The target is an EVE domain-containing protein from Devosia: MATPTCWIGVAAAAHVRVGRQQGFVMFAHGKHSAVKRLQPGDAFAYYSPTETLGGKDAVRRFTAIGTIAEGAPEPSAMMGTTEAWMRRAHYLDAQEADIYLLLPQLDFVSDPGHWGMYFRKSLFSVSAADFSRIAAAMGVGQHFNFGD

The starting binder is a nanobody, numbered sequentially along its chain: QVQLQESGGGLVQAGGSLRLSCAASGRTSSLETMGWFRQAPGKEREFVATIILDDGFTYYTDSVKGRFTISRDNAKNTVYLQMNSLKPDDTAVYYCAADEDDMYYFTESDQWLYWGQGTQVTVSS

Modelled complex:
Amino acid sequence: MATPTCWIGVAAAAHVRVGRQQGFVMFAHGKHSAVKRLQPGDAFAYYSPTETLGGKDAVRRFTAIGTIAEGAPEPSAMMGTTEAWMRRAHYLDAQEADIYLLLPQLDFVSDPGHWGMYFRKSLFSVSAADFSRIAAAMGVGQHFNFGD
Amino acid sequence: QVQLQESGGGLVQAGGSLRLSCAASGRTSSLETMGWFRQAPGKEREFVATIILDDGFTYYTDSVKGRFTISRDNAKNTVYLQMNSLKPDDTAVYYCAADEDDMYYFTESDQWLYWGQGTQVTVSS
Repeated sequence: MATPTCWIGVAAAAHVRVGRQQGFVMFAHGKHSAVKRLQPGDAFAYYSPTETLGGKDAVRRFTAIGTIAEGAPEPSAMMGTTEAWMRRAHYLDAQEADIYLLLPQLDFVSDPGHWGMYFRKSLFSVSAADFSRIAAAMGVGQHFNFGD
Repeated sequence: QVQLQESGGGLVQAGGSLRLSCAASGRTSSLETMGWFRQAPGKEREFVATIILDDGFTYYTDSVKGRFTISRDNAKNTVYLQMNSLKPDDTAVYYCAADEDDMYYFTESDQWLYWGQGTQVTVSS
């Protein structure tokens, strides 16, 4: 069985909350090519630098975590300006995790003094090992069992 | 590496129009996103508009919606900002920006990798 891809999506916490409440993920502001990269069974975690886009209310936490559900990408009118795309997702009941407590453990953050650079992309993959560390910090490590 | 060159700025009366251009050169095949920022004297550089080059997704700051249109000509590696119904408050140096990624936080100037030198737009009352 192929190992699922583990994704980090960057989004404002307010946007993550909408997706969690309605059972979907949207990455890169609904760009179709972003959601096409996802496959059912893939794992995802959202990292939120701020509460709102363009706001200064810092969050700096992993704010949601789950898996991509069965089904194809679906159009959504959530953005209100252009066609946006989403995928259905299964969100876990998890606690948020402060990035500063995770930085020493994350292999993809090879320079912790400049860690913000690793979160510029709106959607990127990480190792199963790093994803497991995030999941453990969010209190749901037992839900993710990736073969080594 | 990528270089950006803005053009089309100038002096215009309120209610008038200008079209800004930003030509990209160098390793332009790596670019995913281009956009415009502006900076008025004594103020922070602020986001104006962005476009995703492969699919044409656009986003505008609220104060320019309905008046400004960002567009692209991928064959010329150029983006445009059509500015209509200009107001004195639009007076600023306009900077072109570009990046190799589609960033969620495109409204934040520190997220952008490449920058032009800027072009002055002055709107007289």

All structures and effects on binding described here come from computation, not from experiment.

The first candidate, M103F in the nanobody's CDR3, is predicted to boost binding greatly. The methionine only grazes target H29, R120 and S122, whereas the phenylalanine rests against R120, probably because a flat ring makes a good partner for an arginine side chain. The surroundings adjust too: binder Y59 reaches target L53, and binder Y104 trades hydrogen bonds to target A12 and H15 for contact with P49. M103F is carried forward.

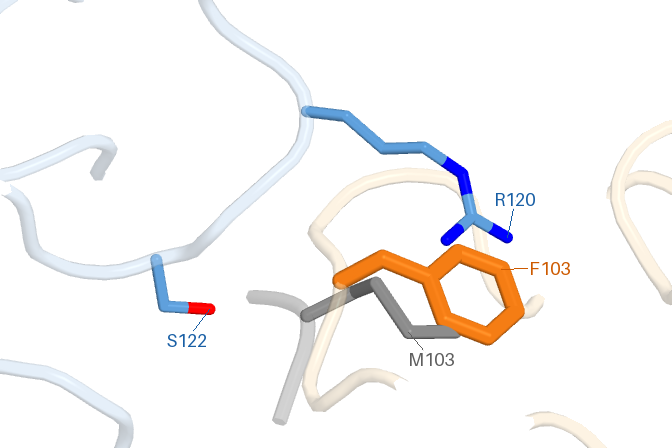
M103F beside target R120 and S122, with the old side chain in gray, the new one in orange and the target's residues in blue. Throughout, dashed lines are the polar contacts of just the one model drawn; the description keeps to bonds found in a majority of the models.

F106Y, further along CDR3, ranks far lower than the best design so far. The phenylalanine lies against target L53, and with tyrosine the nanobody cannot be placed reliably on the target. A hydroxyl may be unwelcome at this nonpolar contact, though there is no trustworthy structure to check that against. F106 stays.

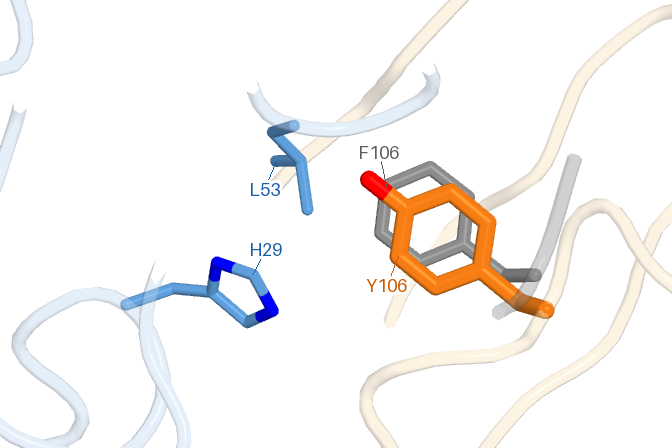
F106Y with target H29 and L53.

In CDR2, Y59A is computed to be strongly unfavorable. The tyrosine both leans on target L53 and hydrogen-bonds to its backbone. Alanine is too short for either job and keeps no consistent contact, while binder D55 also loses touch with target K31. The tyrosine is retained.

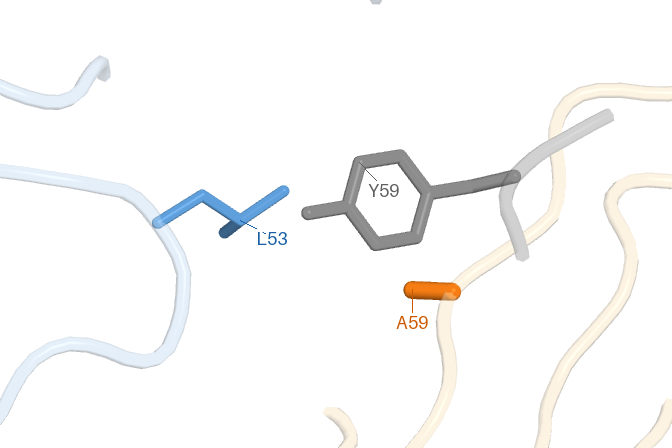
Y59A next to target L53.

Y104R, back in CDR3, is predicted to diminish binding sharply. Y104 nestles among target V10, A11, A12, P49 and L53, hydrogen-bonds to T50 and pairs its backbone with that of R120. The arginine variant has no dependable binding mode. The likely problem is that a flexible, charged side chain replaces a ring in a largely hydrophobic patch, and the mutation is dropped.

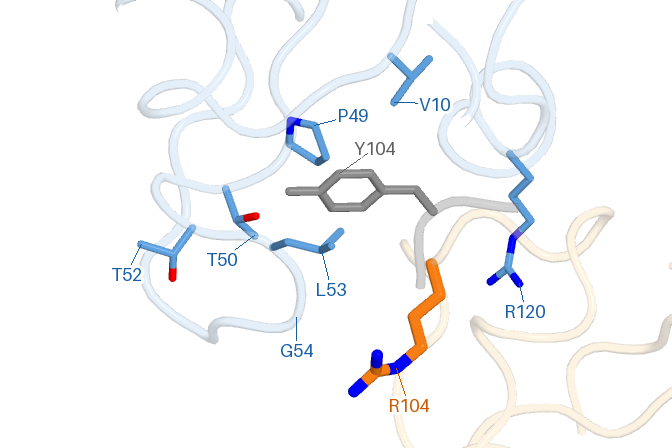
Y104R among target V10, P49, T50, T52, L53, G54 and R120.

With F103Y, the design ranks far below the best design so far. The ring that lies against target R120 gains only a hydroxyl, yet the modelled complex becomes too uncertain to interpret. The contacts do not explain why so small a change costs so much. Phenylalanine remains.

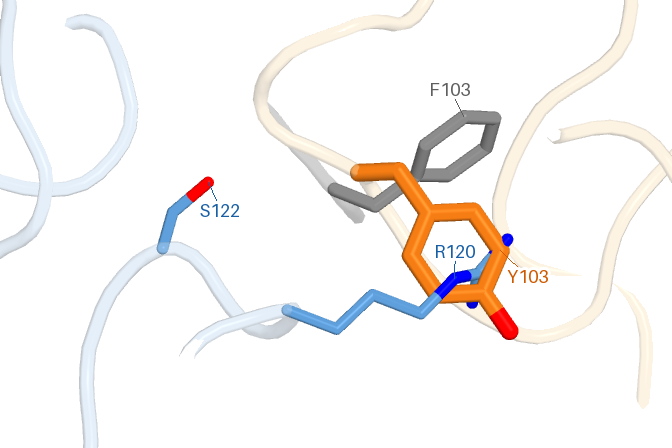
F103Y laid onto the earlier design's pose, with target R120 and S122.

F103P, at the same position, is computed to be highly unfavorable. No reliable placement emerges, so any reason is an inference: proline takes away the aromatic face that meets target R120, and it also restricts the backbone in the middle of CDR3. It is not kept.

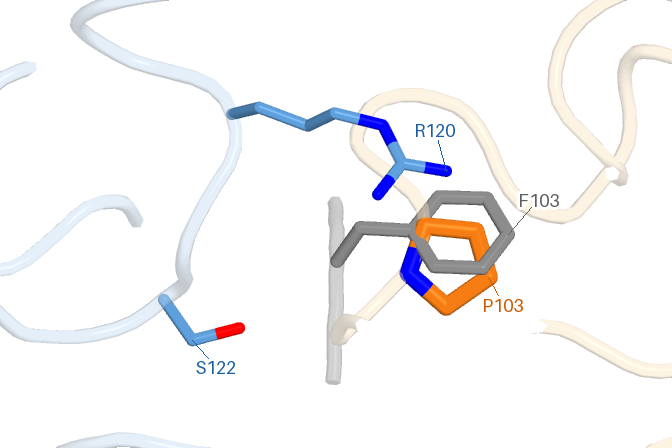
F103P laid onto the earlier design's pose, near target R120 and S122.

The CDR3 charge reversal D99K is predicted to diminish binding severely. The aspartate forms a salt bridge with target R120, and the lysine variant finds no convincing position on the target. Presumably an attraction has become a repulsion between positive charges. D99 is left in place.

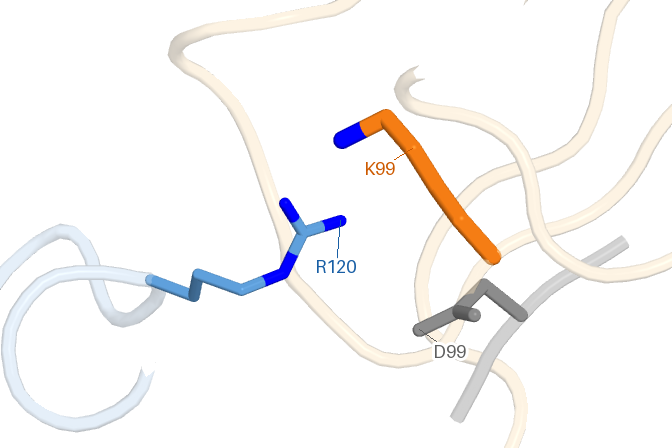
D99K with target R120.

I52D, in CDR2, ranks higher than the best design so far. Isoleucine hardly reaches target K31, but aspartate forms a salt bridge with it and sits against both K31 and H29. An acid seems a better match for this lysine than a hydrocarbon is. Elsewhere, binder Y105 gains contacts with target V10 and T50, while binder Y59 slips off target L53. I52D joins M103F.

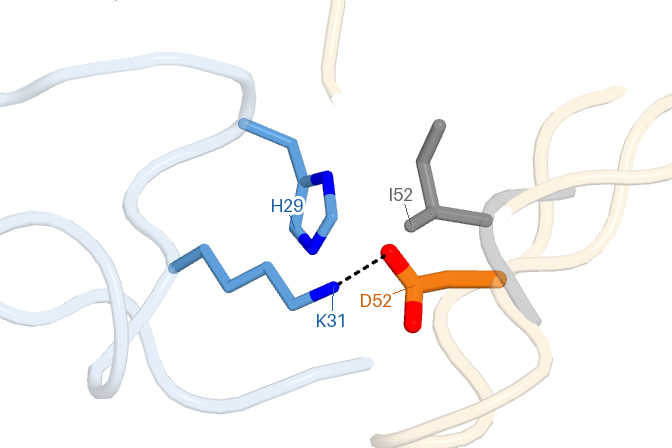
I52D beside target H29 and K31.

D102L, in CDR3, leaves predicted binding about unchanged. The aspartate's salt bridge to target K31 disappears, but leucine settles against A28 and H29 and preserves the backbone pairing with S122. Binder F57 and Y59 pick up contacts as binder Y105 sheds some. The new packing may roughly repay the lost charge pair, and with no clear gain the design keeps D102.

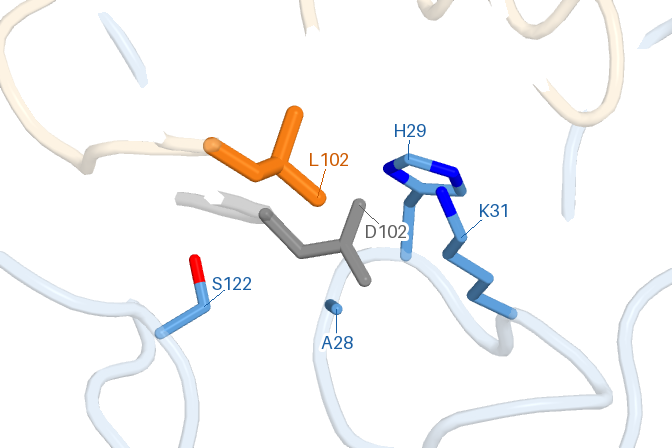
D102L with target A28, H29, K31 and S122.

The next candidate, T107N in CDR3, is computed to be unfavorable. Threonine just brushes target L53 and G54, and asparagine makes fuller contact with L53. However, CDR2 rearranges: binder D55 gains hydrogen bonding to target S33, but binder D54 loses its salt bridge to target K31 and binder D52 leaves target H29. Those losses may outweigh the gains. T107 stays.

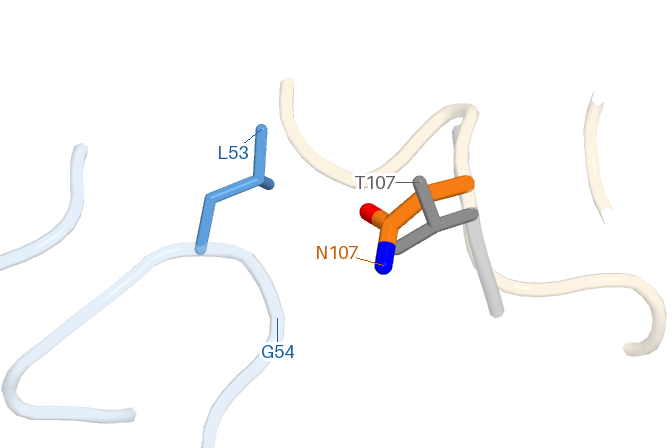
T107N near target L53 and G54.

F103E is predicted to diminish binding. In the best design so far, F103 now only skims target R120, K121 and S122, while glutamate forms a salt bridge with R120. That looks attractive in isolation, but binder D99 and D101 both lose their own bridges to the same arginine. The new acid appears to compete for a partner that is already occupied, and it is discarded.

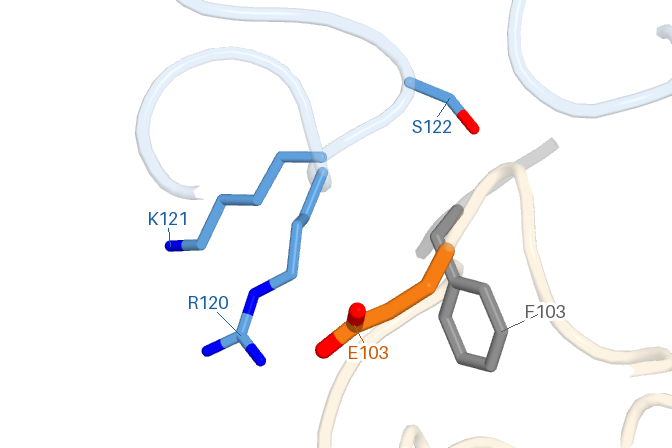
F103E with target R120, K121 and S122.

Y104L ranks much lower than the best design so far. Tyrosine covers target V10, A11, A12 and L53, whereas leucine ends up against H29, and binder D102 loses its salt bridge to target K31. Taken with Y104R, this suggests that the patch needs the size and shape of the tyrosine, with hydrophobicity alone being insufficient. Y104 is retained.

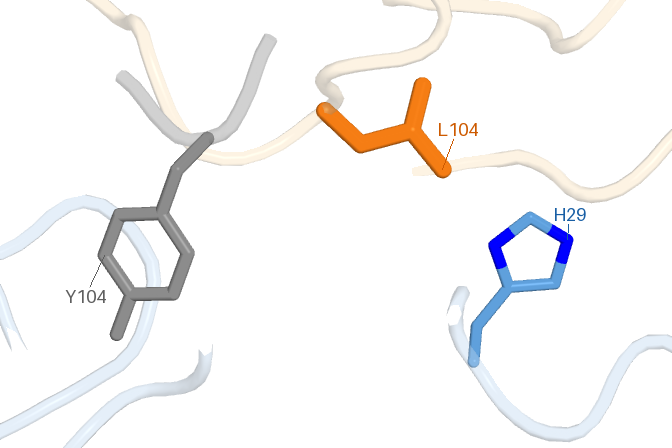
Y104L near target H29, with the old binder laid onto the new pose.

Q111D, late in CDR3, is computed to be unfavorable and is not adopted. Glutamine and aspartate both hydrogen-bond to target R120 through their backbone, and nothing else changes in the contacts, so they offer no explanation for the drop.

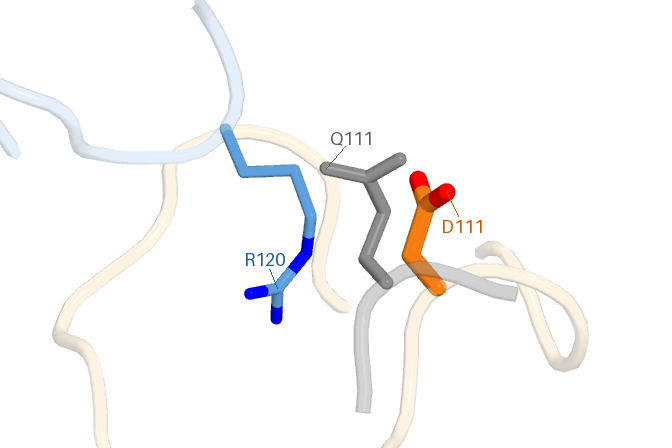
Q111D with target R120.

F103Y, this time in the design carrying I52D, ranks lower. Tyrosine presses more closely on target R120 and K121 than phenylalanine does, but binder D101 loses its salt bridge to R120, and binder D54 and D102 no longer lie as snugly against target K31. Making room for the hydroxyl may disturb these acidic residues. F103 stays again.

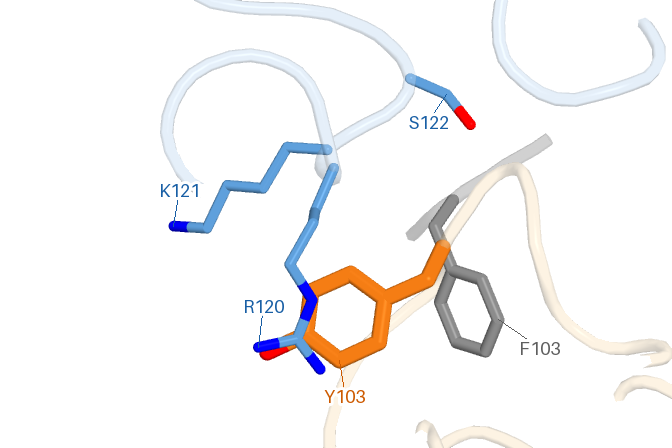
F103Y beside target R120, K121 and S122.

Y105L, in CDR3, is predicted to boost binding by a large margin. The tyrosine touches target V10, P49 and L53 and hydrogen-bonds to T50, while leucine merely grazes P49, so the local contacts do not account for the gain. Elsewhere, binder Y59 recovers its packing and hydrogen bond with target L53 and binder D102 reaches target A28, although binder D54 gives up its salt bridge to target K31. Perhaps the smaller side chain lets its neighbors seat better. Y105L is carried forward.

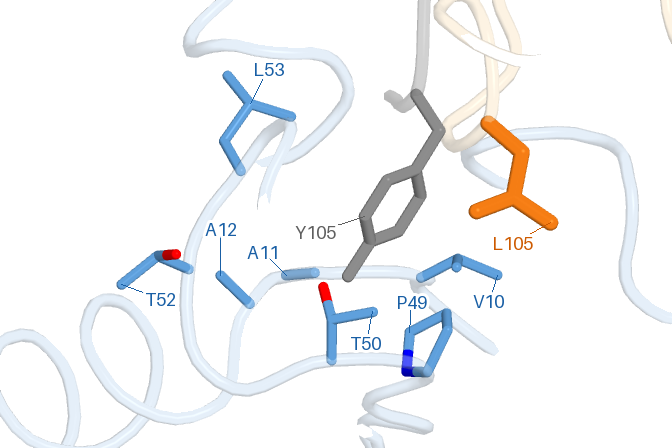
Y105L among target V10, A11, A12, P49, T50, T52 and L53.

F57S, in CDR2, is computed to be very unfavorable. The phenylalanine lies against target H29, whereas serine contacts K31 and the nanobody shifts on the target. Binder D52 and D55 lose contacts with target H29, with D55 turning to target S33, and the salt bridge from binder E32 to target K31 breaks. The ring probably helps hold CDR2 in position, and it is kept.

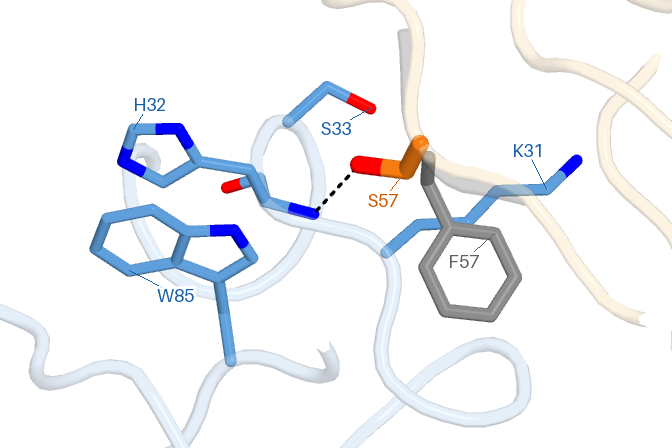
F57S with target K31, H32, S33 and W85, the old binder laid onto the new pose.

The best design overall is I52D+M103F+Y105L, which ranks far higher than the starting nanobody and has a confidently predicted interface: QVQLQESGGGLVQAGGSLRLSCAASGRTSSLETMGWFRQAPGKEREFVATIDLDDGFTYYTDSVKGRFTISRDNAKNTVYLQMNSLKPDDTAVYYCAADEDDFYLFTESDQWLYWGQGTQVTVSS

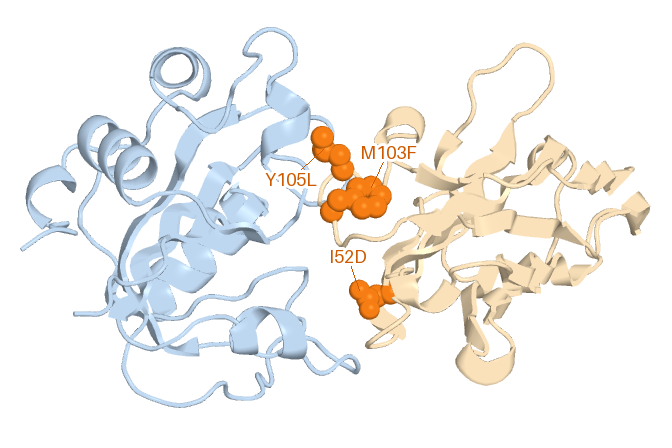
The whole final complex, with the target in pale blue, the binder in pale orange and the side chains that differ from the start as orange spheres.

For this target, the predictions favor a binder that meets the basic residues with well-placed acids. Target K31 pairs with binder E32, D52 and D102, target R120 with binder D99 and D101, and target K56 with binder E108. Aspartate is preferred over isoleucine at binder position 52 and strongly over lysine at 99. Position 102 also accepts leucine, which keeps the backbone pairing with target S122. More negative charge is not automatically better, since acids at binder positions 103 and 111 both rank lower despite being close to target R120.

The predictions also favor particular aromatic side chains on the binder: Y104 in the hydrophobic patch formed by target V10, A11, A12, P49 and L53, Y59 and F106 against target L53, F57 against target H29, and F103 against target R120. They argue against shrinking binder residue 57 or 59, putting leucine or arginine at 104, adding a hydroxyl at 103 or 106, or placing proline at 103. Binder position 105 is the exception to this taste for rings, as leucine is strongly favored over tyrosine there even though it touches less of the target.